# A minibinder against methylglyoxal synthase

Our starting design was a 64-residue minibinder, modelled against methylglyoxal synthase. All the structures and binding outcomes here were computed, not measured.

The target: MKKHTLIAIIAHDNKKADMIQFLIKNGIVLQHDKIKLIATGILGRNAEKSGFKVKKMLPCLMGGDAQIASKVAQGKINVVFMFTDPLVTNAHEVDIKMLVRICDVHNVPLATNEATAQLFLNAIVQRL

The starting binder: SSRKYTKAEIKRKLREFYEEVGIEGKFTDEDIDSFADYFIKNGNFSEYFDDDDPFWNDDDDDDQ

The binder's F17, Y18, F27, F35, Y38, F39, Y48 and F49 gathered around the target loop bearing L58 and M62. In its acidic tail, F55 and W56 lay against target strand residues L6 and I38, among several lysines. Each new design was compared with the best so far, which I'll call the template.

## Around the target's M62 loop

Variant F35W/D63E behaved, in prediction, about like the template and was set aside. The tryptophan kept binder position 35 against target M62 and also reached L61, to no evident benefit. Binder residue 63 had no steady contact either way.

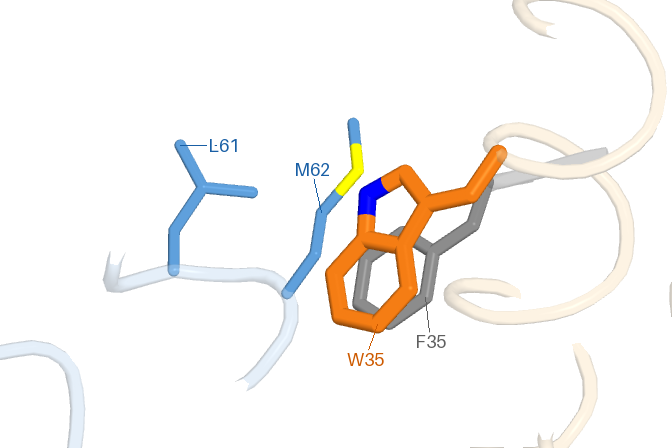
F35W beside target L61 and M62, with the old side chain gray, the new one orange and target residues blue, as in all the close-ups. In every panel, a dashed line is a polar contact in that particular model; only those that persist from model to model count as bonds in the text.

The way I see it, K26R with E47S and D63N was a predicted gain, and it became the template. The binder's K26 had only grazed target D65, whereas arginine formed a salt bridge with D95. S47 gave up a salt bridge to target K56 but kept its backbone hydrogen bond to K55, and N63 stayed unengaged. I suspect the arginine helped, though it was not tested alone.

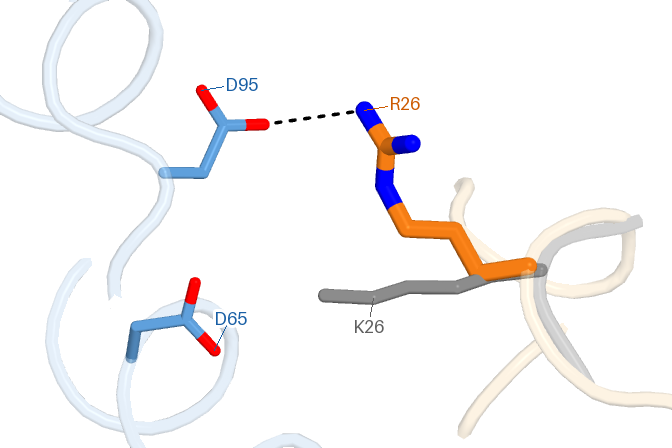
K26R with target D65 and D95.

The sequence containing R12Q and F27Y was predicted to bind more tightly and took over as template. Binder position 12 had no steady contact before or after. Tyrosine kept the ring against target L61 and M62 and added hydrogen bonds to the backbone of L61 and G63, plausibly anchoring the loop through its hydroxyl.

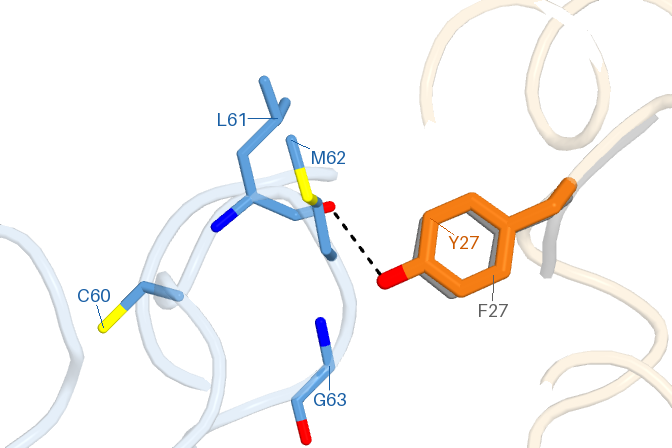
F27Y beside target C60, L61, M62 and G63.

## The acidic tail and the aromatic contacts

Variant N44E/D51E/D58E came out as a weaker predicted binder. The binder's previously unengaged position 44 now brushed target K56, E51 preserved the salt bridge to K71, and E58 let go of K3. These small shifts identified no clear culprit.

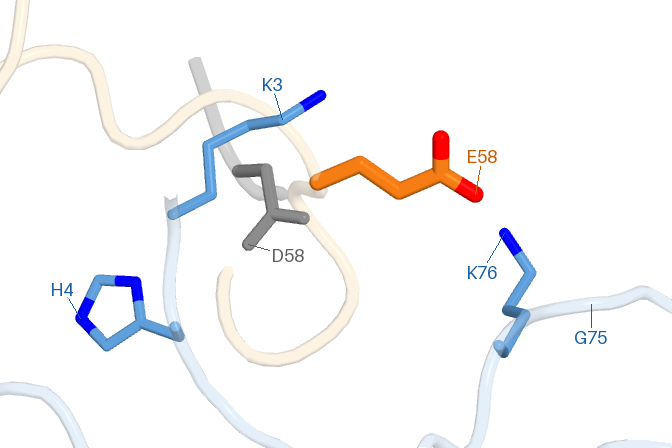
D58E with target K3, H4, G75 and K76.

I read R26Y, Y27Q and D58F together as a large predicted loss. Binder position 26 lost its salt bridges to target D65 and D95, and position 27 its hold on the M62 loop. F58 left target K3 for H4, L6 and K36, which apparently could not compensate.

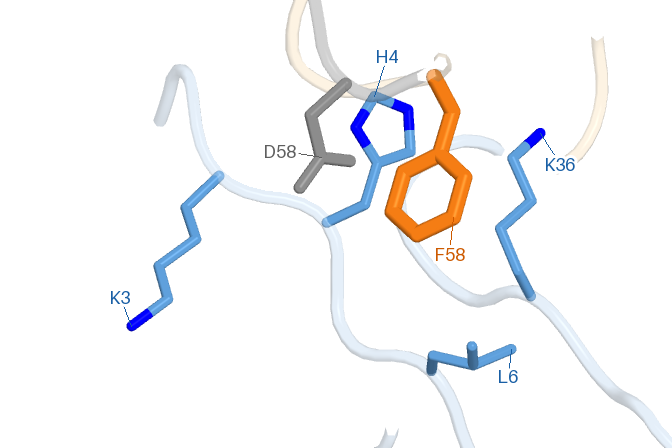
D58F with target K3, H4, L6 and K36.

With Y38M and Y48A, modelled binding was far looser. The binder's M38 still touched target M62. A48 retained target M57, L58 and the backbone hydrogen bond to Q67, but lost K56. Removing these rings probably left the surface less well filled.

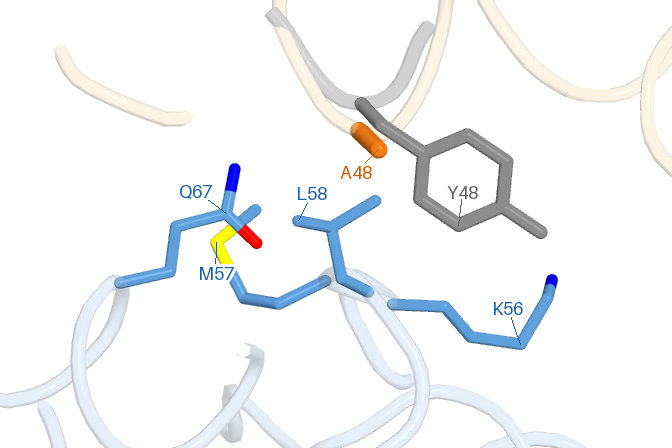
Y48A with target K56, M57, L58 and Q67.

Variant F17Y/F55L was a compromised binder in the predictions. The binder's Y17 packed on target L58 and Q67 just as phenylalanine had. L55 lost target I38 and the backbone hydrogen bond to K36, suggesting that leucine was too small for this strand surface.

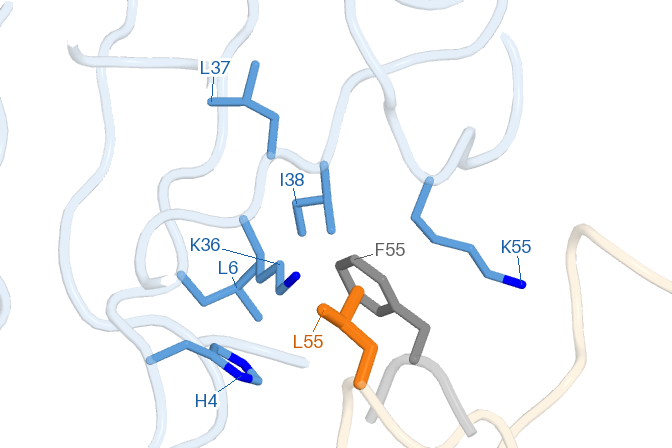
F55L with target H4, L6, K36, L37, I38 and K55.

To my eye, Y27H with Y48F and D58A was a loss for computed binding. The binder's H27 touched target M62 but no longer hydrogen-bonded to the loop, my likeliest explanation. F48 kept the tyrosine's contacts, while A58 moved from target K3 to H4 and K36, and binder F55 lost its hydrogen bond.

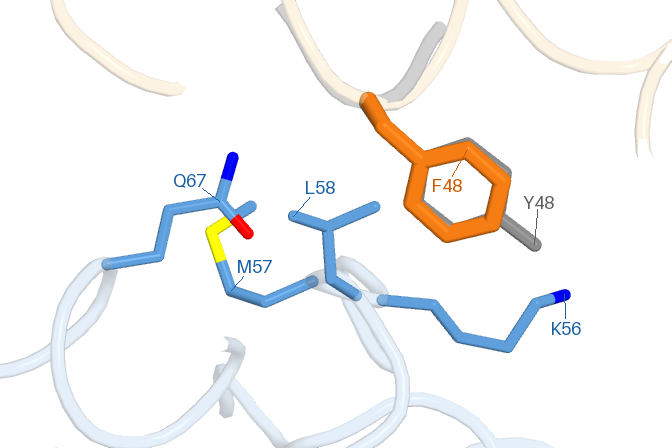
Y48F with target K56, M57, L58 and Q67.

## The binder's helices and the loop between them

The sequence containing F35L, Y38F and F49Y was expected to bind far more loosely. The original binder rings had covered target L61, M62 and L58. The new design could not be placed reliably, so contacts could not tell us which change mattered.

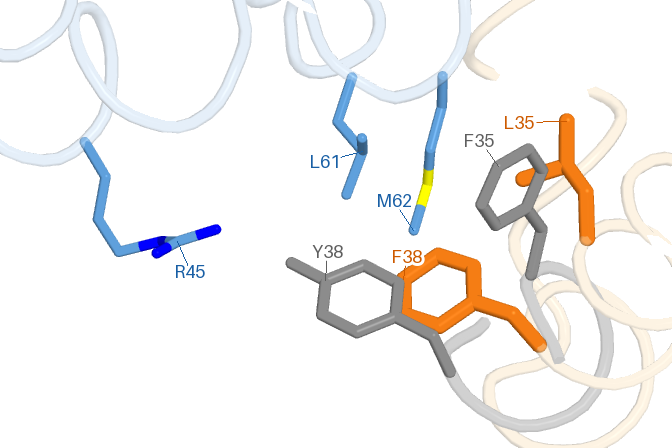
F35L and Y38F with target R45, L61 and M62.

Variant I23L/R26Y/F49W was predicted to be severely compromised. In the template, these binder positions had met target A66, the D65/D95 pair and L58, respectively. Tyrosine could not supply arginine's charge, but with the docking again uncertain, that explanation was only a guess.

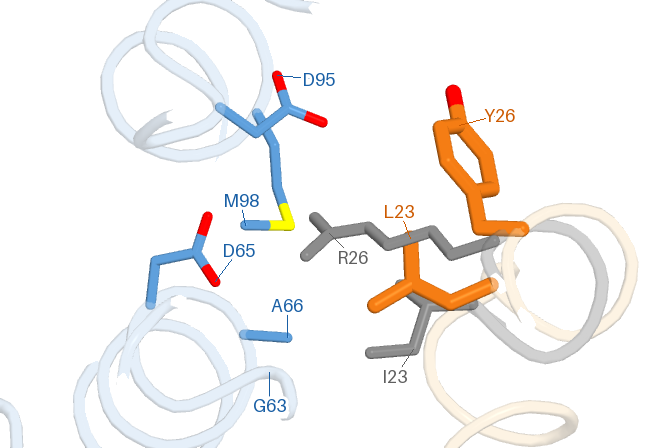
R26Y and I23L with target G63, D65, A66, D95 and M98.

As I see it, V21I with F39M was a large predicted loss. The binder's I21 packed on target A66, which valine had only skimmed, and M39 retained L58 and M62. The contacts did not explain the drop, though flexible methionine may have fitted less snugly than a ring.

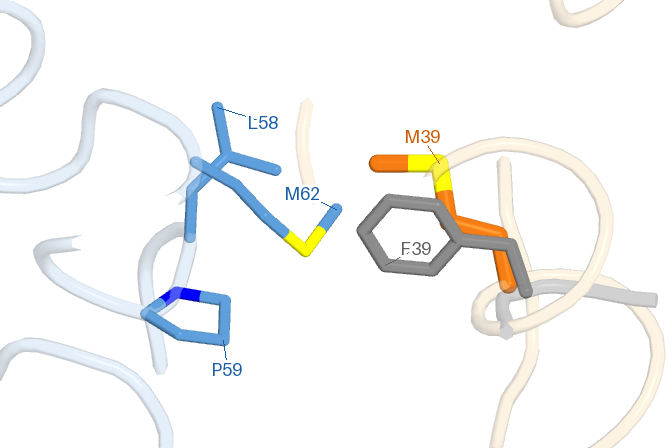
F39M with target L58, P59 and M62.

The design carrying Q12R, E19R and R26K bound more loosely in the model. Binder positions 12 and 19 stayed clear of steady contact. Lysine at 26 merely grazed target D65 and A91, losing the salt bridges. Charge alone seemed insufficient here, perhaps because arginine's broad tip could span the aspartates.

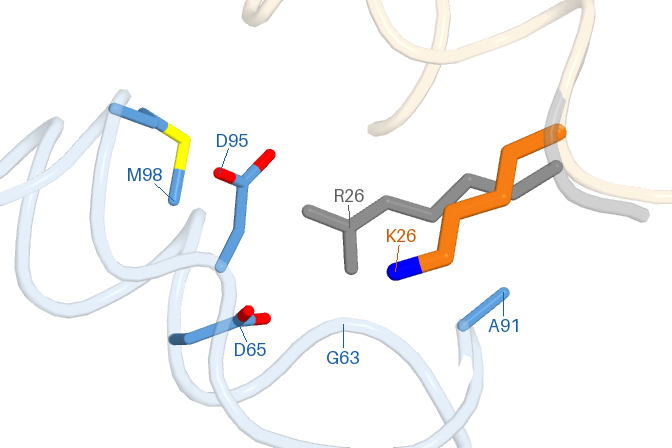
R26K with target G63, D65, A91, D95 and M98.

## The target's strands and lysines

Variant G25S/D51E was predicted to be roughly equivalent to the template, which stayed. Binder position 25 remained unengaged. The longer E51 paired with target K76 as well as K71, without a discernible advantage.

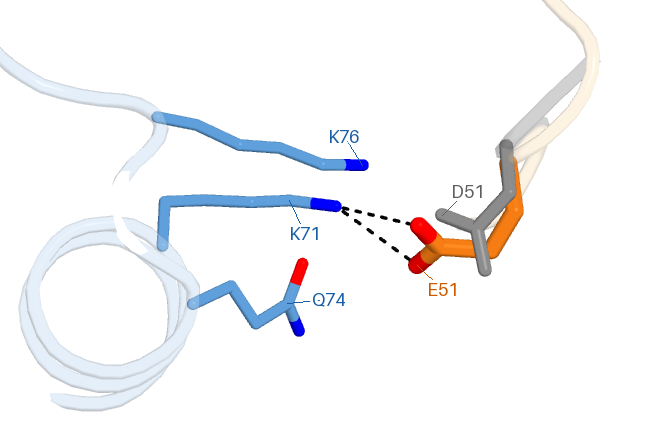
D51E with target K71, Q74 and K76.

I took F55E with D61N as a heavy loss for predicted binding. The binder's E55 abandoned the strand surface for a salt bridge with target K53, while position 61 stayed peripheral. The pose shifted, and binder W56 lost target M57, K71 and K76. A carboxylate was probably a poor substitute for a ring on that hydrophobic patch.

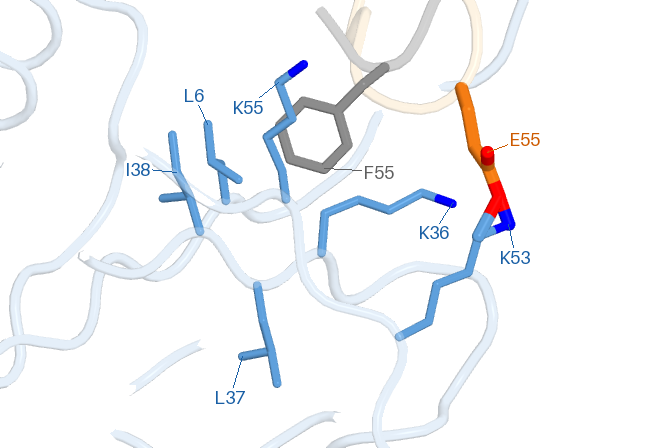
F55E with target L6, K36, L37, I38, K53 and K55.

The sequence containing I23R, F39M and W56L had much looser computed binding. The binder's R23 left target A66 and took over D65 and D95 from binder R26. M39 kept its partners, but L56 touched only target L6 and K55, surrendering tryptophan's reach to I38, M57, K71 and K76. Any of these changes could have contributed.

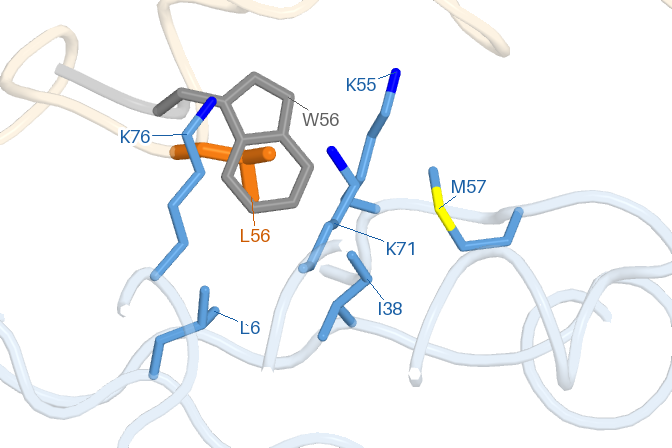
W56L with target L6, I38, K55, M57, K71 and K76.

Variant N42E/D51E behaved as an improved binder in prediction and became the template. Binder position 42 still made no steady contact, and E51 kept the bridge to target K71. Elsewhere, binder F39 gained target P59 and F55 gained L37, while Y27 lost its packing on L61. Added negative charge may have suited this lysine-rich face, but the contacts did not settle it, and D51E had brought no gain in earlier combinations.

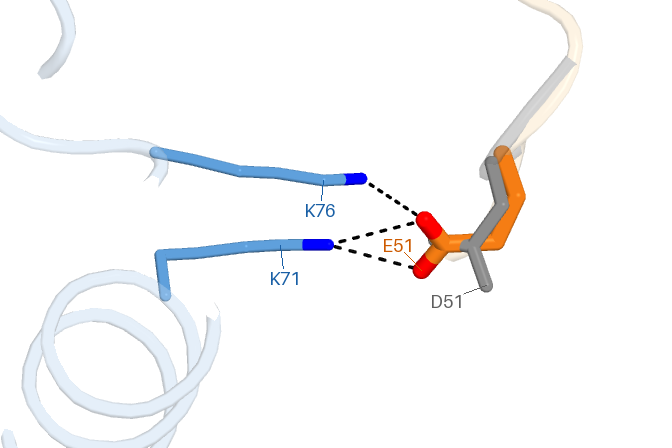
D51E with target K71 and K76.

For me, E30D with D58E was a predicted non-event, so the template stood. Binder position 30 had no steady contact in either form. E58 only brushed target K3 and H4, suggesting that aspartate's packing on K3 was dispensable.

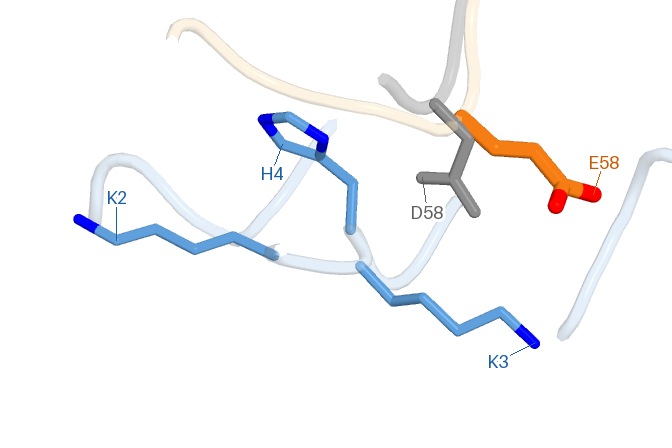
D58E with target K2, K3 and H4.

With D53E and D58S, the design was expected to bind more loosely. The binder's E53 kept the salt bridge to target K55, and S58 traded K3 for a hydrogen bond to K36. Meanwhile binder N57 lost its backbone hydrogen bond to target K36, and binder F55 lost target L37, so the tail may have been less well seated.

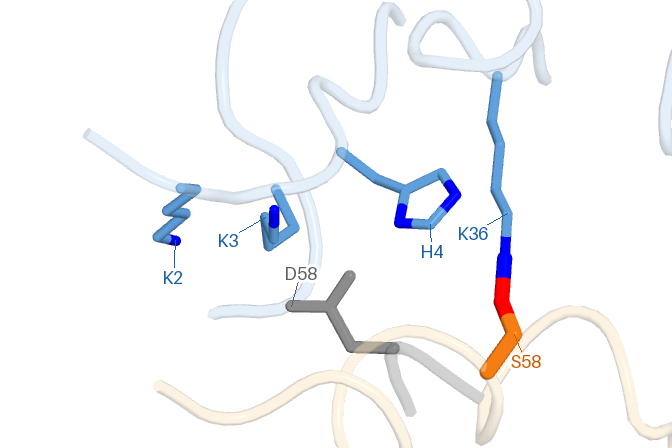
D58S with target K2, K3, H4 and K36.

Variant Y48G/P54E was a far weaker predicted binder. The binder's G48 barely reached the surface tyrosine had covered, and backbone hydrogen bonds to target Q67 and, from binder S47, to target K55 disappeared. Position 54 still only grazed target K36. Lost packing and a floppier backbone were both plausible causes.

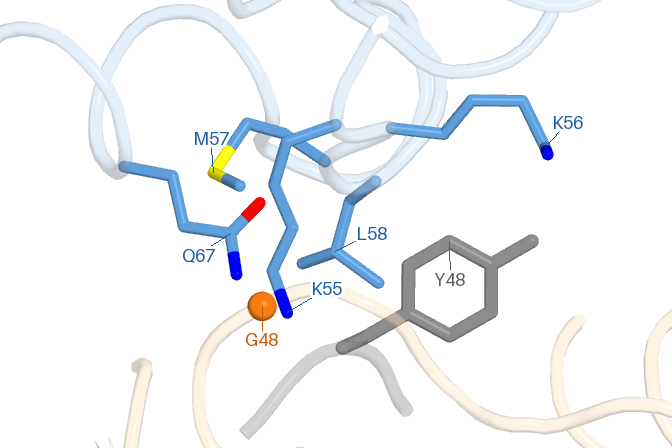
Y48G with target K55, K56, M57, L58 and Q67.

## What this target wants

The best design overall carried R12Q, K26R, F27Y, N42E, E47S, D51E and D63N. It was predicted to bind far better than the start, with a confidently modelled interface.

Its sequence: SSRKYTKAEIKQKLREFYEEVGIEGRYTDEDIDSFADYFIKEGNFSSYFDEDDPFWNDDDDDNQ

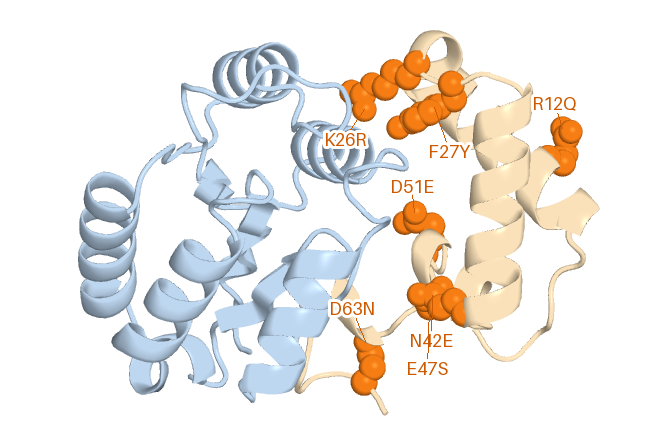
The final complex, with the target pale blue, the binder pale orange and side chains that differ from the start as orange spheres.

Most changes came in groups, so these preferences are inferences. The predictions favored aromatic binder residues at 17, 18, 35, 38, 39, 48 and 49, enclosing the target's L58 to M62 stretch. Beside them, they favored arginine at binder position 26 for target D65 and D95, and tyrosine at 27 for the loop backbone. In the tail, they favored F55 and W56 on the target's hydrophobic strands, with acids at binder positions 51 and 53 facing target K71 and K55.

They disfavored designs that replaced those rings with small, flexible or charged side chains, replaced binder R26 or Y27, or removed the acid at binder position 58. An extra contact was no guarantee of better predicted binding, especially when established packing was lost along the way.